Client: The target is a gamma-glutamylcyclotransferase family protein from Verrucomicrobiales.

Target sequence: MRLFVYGTLKRGLCNHGWMAGQQFIAEARTAPEYRMVDCGGYPGMFAVKLGGVSILGEIWEVDEAGRQKLDILEDVEGGEYALEPVQLMDDNDAAATDGVMEPVYTYIYKWTVVRMPDAGTDWRT

Starting minibinder: SEPLWQAVARLAGMSEAEGREVARQILEEIRGQTEDKYTFLFPISKNYRLRVEFERNPKTGESVIRVTRKLKKGVKEDN

Computed backbone of the complex, before any changes:
Amino acid sequence: MRLFVYGTLKRGLCNHGWMAGQQFIAEARTAPEYRMVDCGGYPGMFAVKLGGVSILGEIWEVDEAGRQKLDILEDVEGGEYALEPVQLMDDNDAAATDGVMEPVYTYIYKWTVVRMPDAGTDWRT
Amino acid sequence: SEPLWQAVARLAGMSEAEGREVARQILEEIRGQTEDKYTFLFPISKNYRLRVEFERNPKTGESVIRVTRKLKKGVKEDN
């Protein structure tokens, strides 16, 4: 499956080791329909109707075993994150896909964020 | 059963005074919410969070707060 990562899983960041054995595809950014907050040393991204920004990240090809490990890291069972489709900015890649668009997924933060600090567009730690 | 401050002090390994202050901050966070059910993280140390679950019955107004200790995302548990 194609996974968009925007936080600590990115190359060079503290949880990147969880991506071991998975395939980097490209740098990418979301459509300007998202916000990102600091959840206490790692980010949470979620869709918004107004005031959204384009979040910078990476697209990876992740196998089923890799996804299952990432679901543990992201506490999907506990409901902290959920794996959902993400809308990406169309940066001229449509012609390179052989006419087939693959859905891209991301880990959307699901817990309360009202008082979490804004984290901007590019998580660096 | 157990008061929030006492659960906090036990879970975080802190004094009664510290537990009461953290409990006060948790209650202030809850007071700012309008939803009947939600979950949030409250940091207590570098590696640990309190997972705070709040639920209010909209018909009776009764509410429940449950707290548990949770490792920060990506941190391995010490042996």

Consultant: All structures and binding changes here are predictions, not measurements.

Client: The first round changes binder Arg49, a strand residue hydrogen-bonded to the backbone of target Gly40, to Asn. Is binding tighter, looser or the same?

Consultant: Much tighter, by prediction, so this becomes the baseline for further substitutions. Asn49 only grazes target Cys39 and Tyr42, but binder Phe40 now meets target Thr112 and Val114. Despite some lost contacts, a shorter side chain may let the sheet settle better.

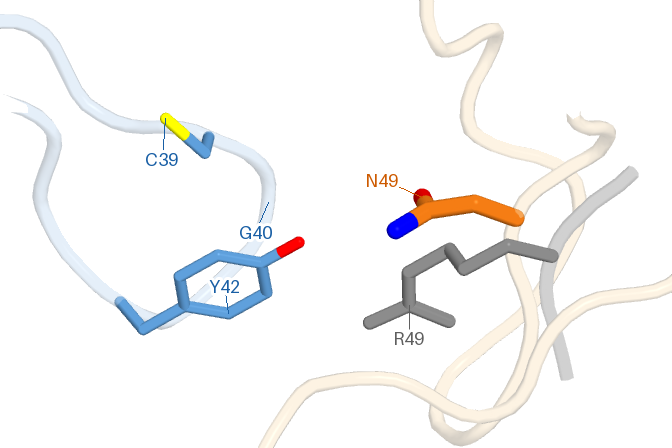
Arg49 to Asn near target Cys39, Gly40 and Tyr42, with the old side chain gray, the new one orange and target residues blue. Each close-up shows one of several predicted models, with close polar atoms joined by dashes; the text follows the consensus of the predictions, so the two can differ.

Client: Binder Tyr38, on the first strand, brushes target Thr112. True or false: Tyr38 to Phe favors binding.

Consultant: True, in the prediction, and Phe38 is kept. It brushes the same threonine, so the contacts don't explain why removing the hydroxyl helps.

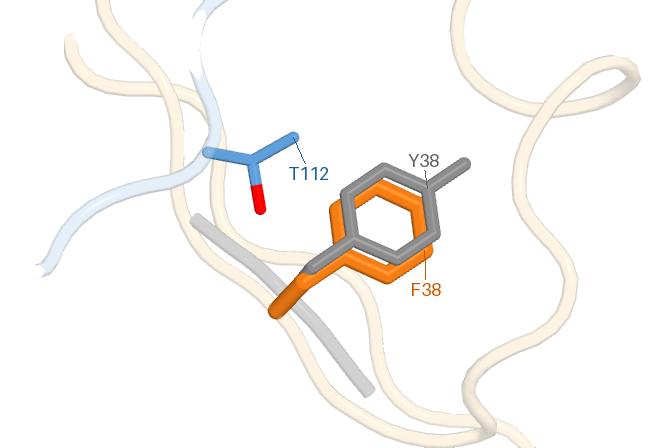
Tyr38 to Phe beside target Thr112.

Client: Binder Lys73, in a loop, lies against target Tyr42 and Leu73 and forms a salt bridge with target Glu74. Would Lys73 to Arg boost affinity?

Consultant: No, predicted affinity falls, so lysine stays. Arginine keeps the bridge and also reaches target Thr8 and Tyr81, but its broad tip may fit less comfortably.

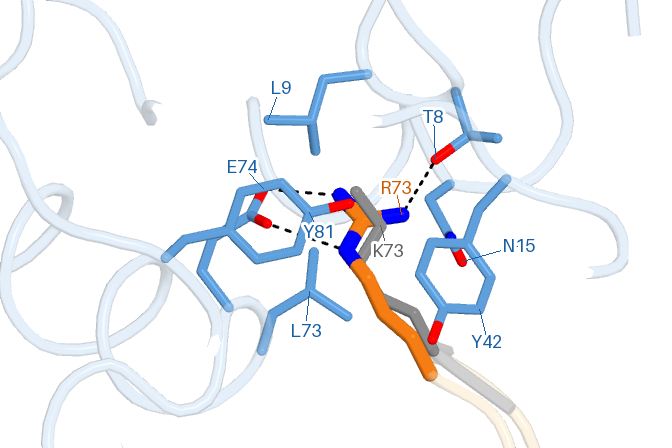
Lys73 to Arg among target Thr8, Tyr42, Leu73, Glu74 and Tyr81.

Client: What is the verdict on Lys73 to Leu, replacing that same salt-bridging lysine?

Consultant: Predicted binding is far looser. Leucine touches target Tyr42, Leu73, Glu74 and Tyr81, but probably crowds the glutamate without offering it a polar partner.

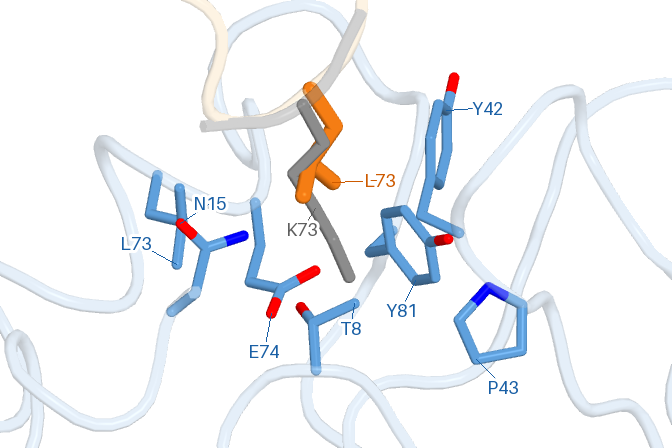
Lys73 to Leu among target Tyr42, Leu73, Glu74 and Tyr81.

Client: Binder Glu29, on the second helix, touches target Val114 and pairs with target Arg115. True or false: Glu29 to Asp improves on the baseline.

Consultant: True, as modelled, and it carries forward. Aspartate keeps both interactions and also rests against that arginine, perhaps because its shorter chain draws the charges into a snugger pairing.

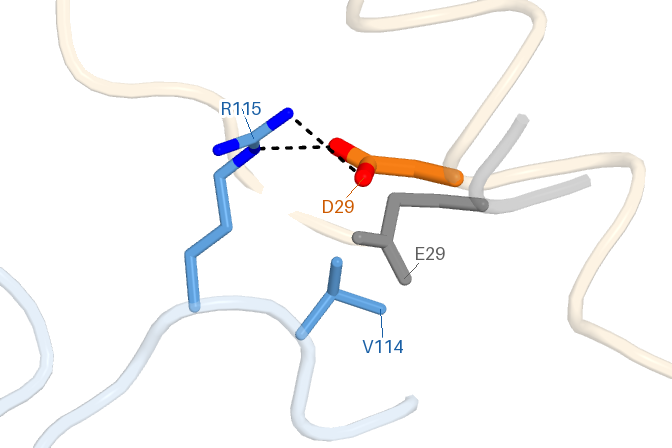
Glu29 to Asp beside target Val114 and Arg115.

Client: Binder Arg51, on the second strand, leans on target Trp111. Does Arg51 to Lys raise affinity?

Consultant: No, computed affinity stays level, and the baseline stands. Lysine leans on the same ring, suggesting that either long side chain can cover it.

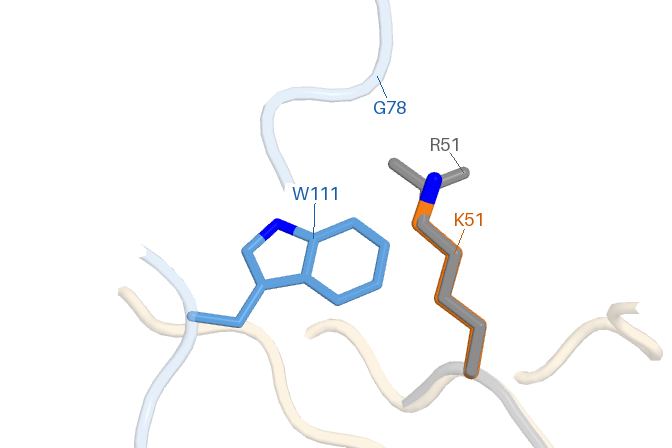
Arg51 to Lys near target Gly78 and Trp111.

Client: Binder Val22, on the second helix, has no lasting target contact. Is Val22 to Ala tighter, looser or the same?

Consultant: About the same, by prediction, so it isn't kept. Alanine also stays clear of the target, and a new contact between binder Gln33 and target Thr112 seems to matter little.

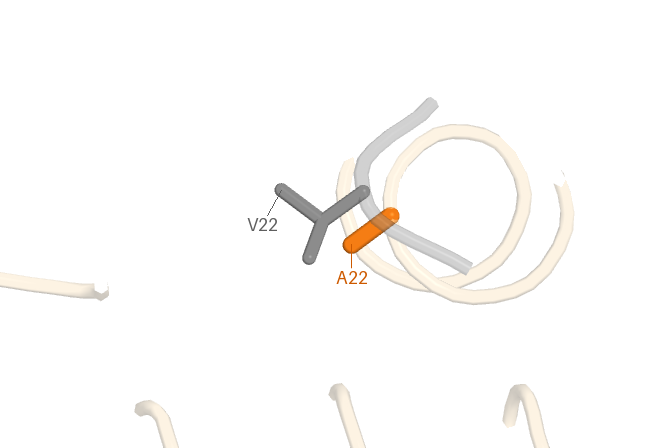
Val22 to Ala, with no target residue near enough to draw.

Client: Binder Leu41, on the first strand, sits against target Trp111 and Met116. True or false: Leu41 to Met favors binding.

Consultant: False; it is predicted to weaken binding. Methionine keeps the tryptophan contact but loses target Met116. Branched leucine probably fills this hydrophobic spot better than a flexible chain.

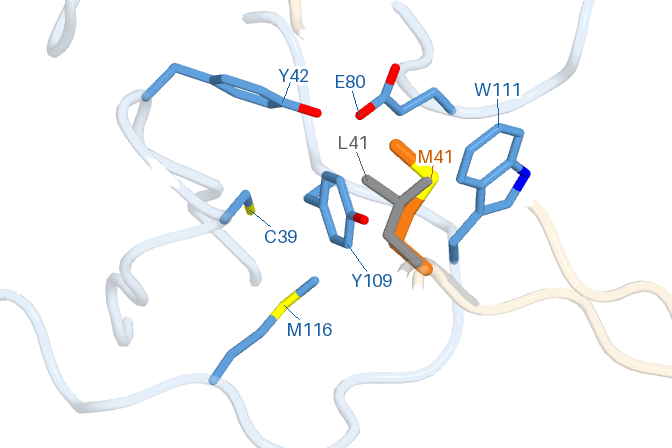
Leu41 to Met near target Tyr109, Trp111 and Met116.

Client: This round pairs Gln33 to Leu with Lys73 to Tyr. The binder's loop glutamine skims target Thr112 and Val114, and its lysine bridges to target Glu74. Does affinity rise?

Consultant: No, predicted affinity drops sharply. Leu33 rests on target Thr112, while Tyr73 trades the salt bridge for a hydrogen bond and touches target Asn15. Binder Lys72 also loses target Tyr42. The new ring may be too bulky, though neither substitution is isolated.

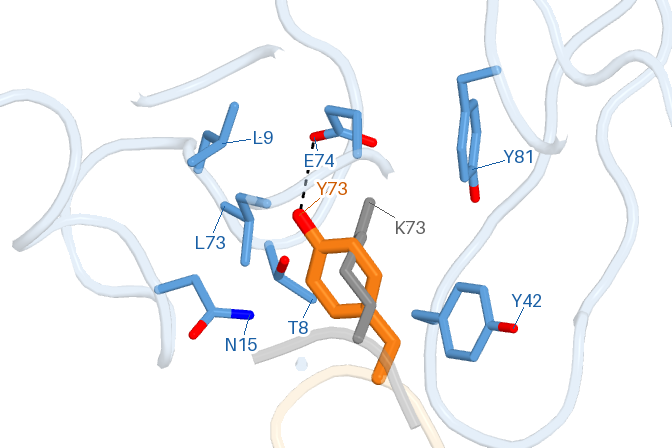
Lys73 to Tyr among target Asn15, Tyr42, Leu73 and Glu74.

Client: Binder Arg69, on the third strand, makes no consistent target contact. Your verdict on Arg69 to Lys?

Consultant: Modelled binding is about the same, so arginine remains. Lysine keeps the charge and doesn't engage the target either. Binder Lys72 slips off target Tyr42, apparently at little cost.

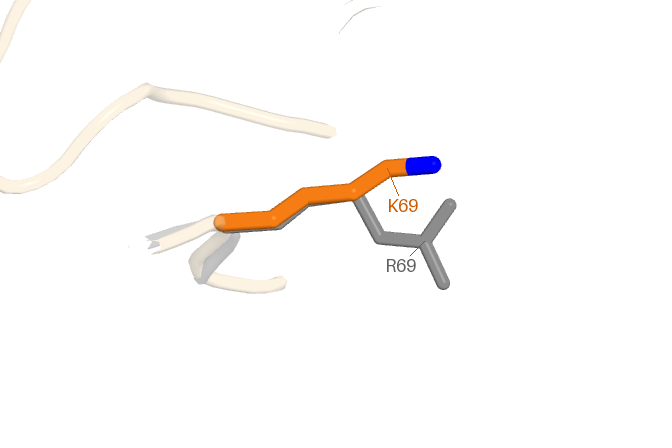
Arg69 to Lys, with no target residue close enough to show.

Client: True or false: Lys73 to Met, replacing the partner of target Glu74, favors binding.

Consultant: False; binding is expected to weaken. Methionine touches the same target residues as leucine and likewise lacks the bridge. Its flexible, lysine-like shape may explain the smaller penalty.

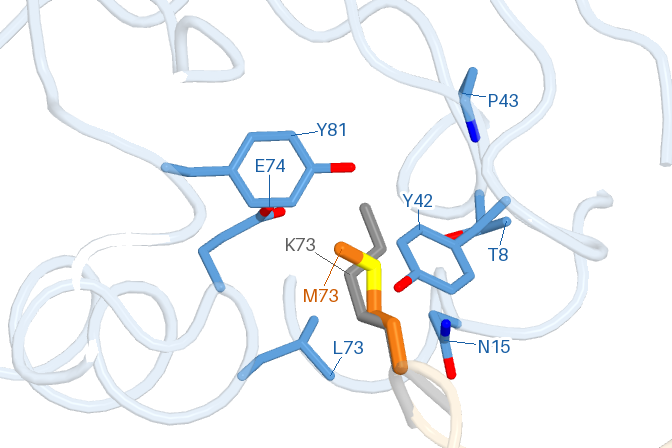
Lys73 to Met among target Tyr42, Leu73, Glu74 and Tyr81.

Client: On the binder's first strand, Lys37 has no stable target contact and Phe42 touches target Arg115. Would Lys37 to Arg with Phe42 to Pro boost affinity?

Consultant: No, computed affinity goes down. Neither new residue engages the target, and binder Leu41 and Lys72 lose target Met116 and Tyr42, respectively. Proline, lacking a backbone NH, may distort the strand, but the two effects can't be separated.

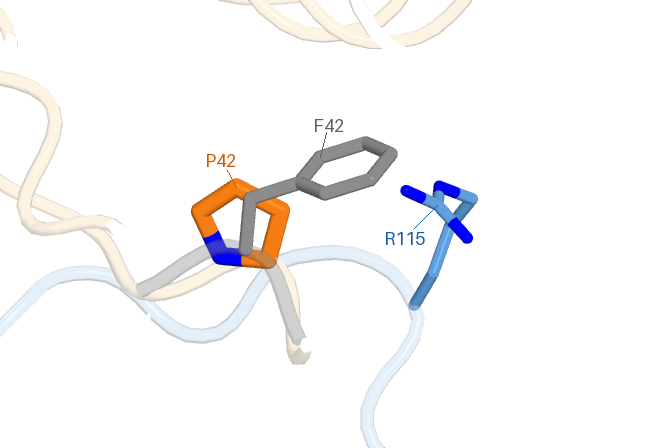
Phe42 to Pro beside target Arg115.

Client: Now take Phe42 to Val with Arg51 to Lys, where the old residues touch target Arg115 and Trp111, respectively. Tighter, looser or the same?

Consultant: Tighter, by prediction, and both join the baseline. Lys51 stays on the tryptophan, while Val42 makes no lasting target contact. Lys51 alone is neutral, which points to valine or the combination. The contacts don't explain the gain, though valine's preference for strands might.

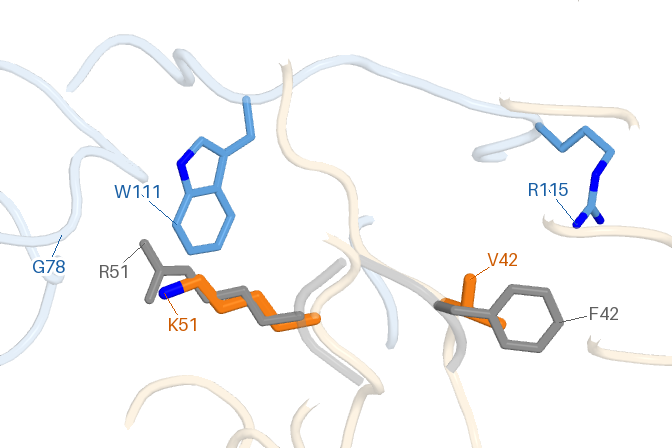
Phe42 to Val and Arg51 to Lys near target Trp111 and Arg115.

Client: Binder Lys72, in a loop, lies against target Gly40 and Tyr42 and hydrogen-bonds to that glycine's backbone. True or false: Lys72 to Leu favors binding.

Consultant: False; predicted binding weakens. Leucine hardly reaches either residue, although binder Lys73 gains a backbone hydrogen bond to target Asn15. Lysine's length and polar tip probably both matter.

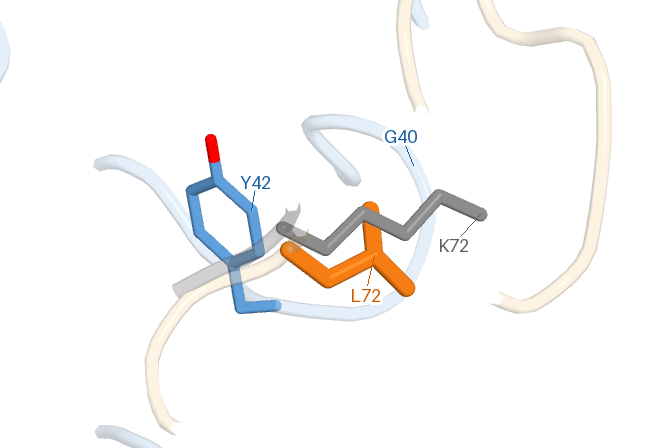
Lys72 to Leu beside target Gly40 and Tyr42.

Client: Would Lys73 to Gln, at the salt bridge with target Glu74, lift affinity?

Consultant: No, modelled affinity holds level, and lysine stays. Glutamine hydrogen-bonds to target Thr8 and Glu74, makes a backbone hydrogen bond with target Asn15, and still touches target Tyr42 and Leu73. Hydrogen bonds from a slim side chain can apparently replace the charge.

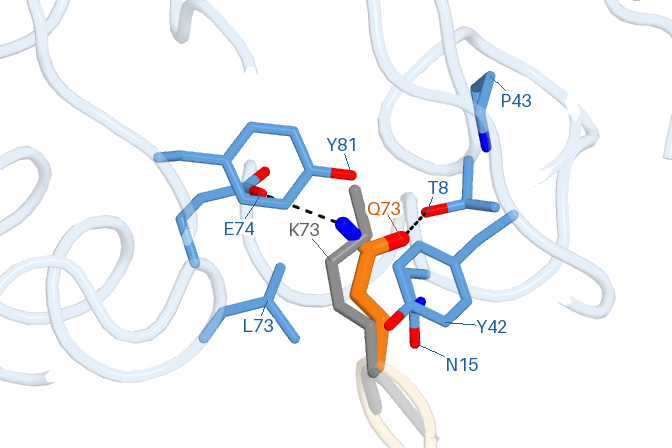
Lys73 to Gln among target Thr8, Asn15, Tyr42, Leu73 and Glu74.

Client: Binder Gln25, on the second helix, rests against target Arg115. What is the verdict on Gln25 to Asp?

Consultant: Much the same predicted binding, so it isn't adopted. Binder Asp25 and Glu28 both gain salt bridges to that arginine. Since binder Asp29 already pairs with it, further acids may add little.

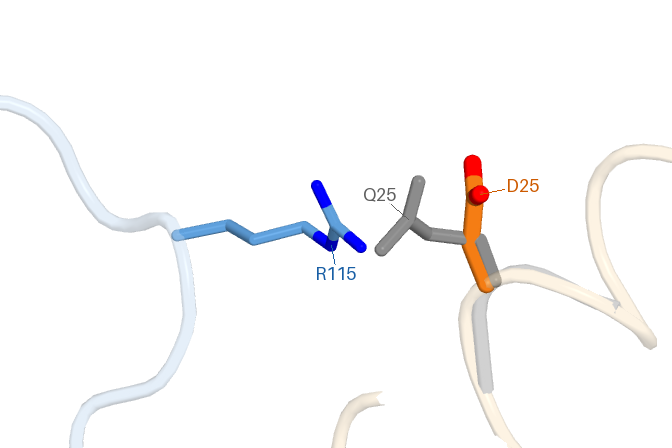
Gln25 to Asp beside target Arg115.

Client: Binder Lys70, on the third strand, bridges to target Asp75 and Glu80 and touches target Trp111, while binder Lys72 holds target Gly40 and Tyr42. True or false: Lys70 to Met with Lys72 to Thr favors binding.

Consultant: False; computed binding is far weaker. The contacts with both rings survive, but the salt bridges and the hydrogen bond to the glycine vanish. Those polar losses are the likely cause, with each substitution's share unknown.

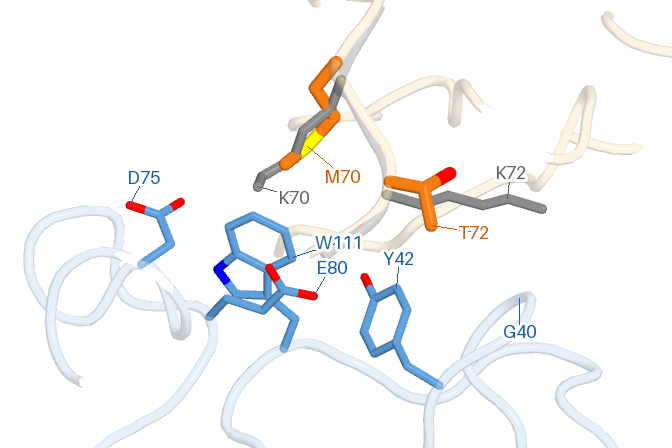
Lys70 to Met and Lys72 to Thr near target Gly40, Tyr42, Asp75, Glu80 and Trp111.

Client: Binder Gln33 only skims target Thr112 and Val114. Would Gln33 to Met increase affinity?

Consultant: No, expected affinity is about level, and the baseline stands. Methionine sits more fully against both, but extra packing from this loop seems to bring little.

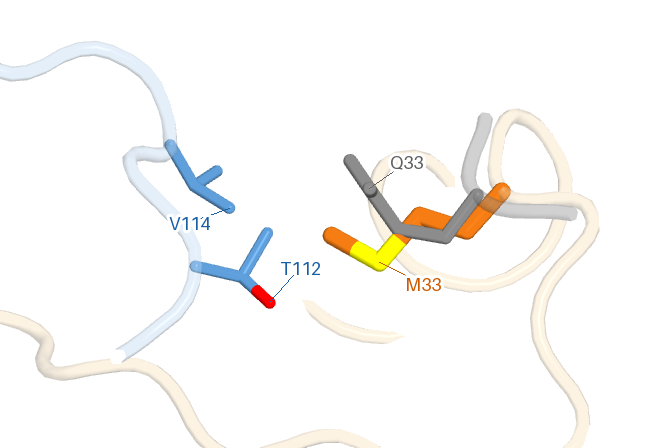
Gln33 to Met beside target Thr112 and Val114.

Client: Which design comes out best?

Consultant: The one carrying Glu29 to Asp, Tyr38 to Phe, Phe42 to Val, Arg49 to Asn and Arg51 to Lys, predicted to bind far better than the start.

Its sequence: SEPLWQAVARLAGMSEAEGREVARQILEDIRGQTEDKFTFLVPISKNYNLKVEFERNPKTGESVIRVTRKLKKGVKEDN

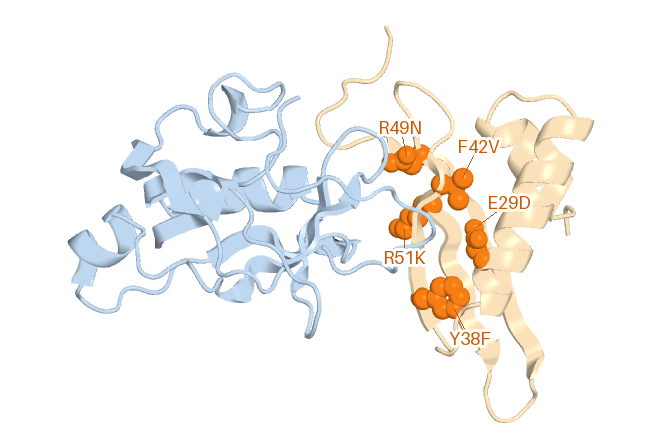
The whole final complex, with the target pale blue, the binder pale orange and side chains that differ from the start as orange spheres.

Client: What does this target want from a binder?

Consultant: The predictions favor surrounding target Trp111 with binder Thr39, a branched Leu41, and the long chains of Lys51 and Lys70. Binder Thr39 also pairs backbones with target Thr112, while binder Phe40 covers target Thr112 and Val114.

Around that core, they favor polar partners: binder Lys70 for target Asp75 and Glu80, binder Lys72 for the backbone of target Gly40, lysine or glutamine at binder position 73 for target Glu74, and a short acid at binder position 29 for target Arg115. The binder's strands do best with a compact Asn49, Phe38 and probably Val42.

They argue against nonpolar or bulky residues at binder position 73, leucine at 72, methionine at 41, arginine at 49, removing the lysines at 70 and 72 together, and probably proline at 42.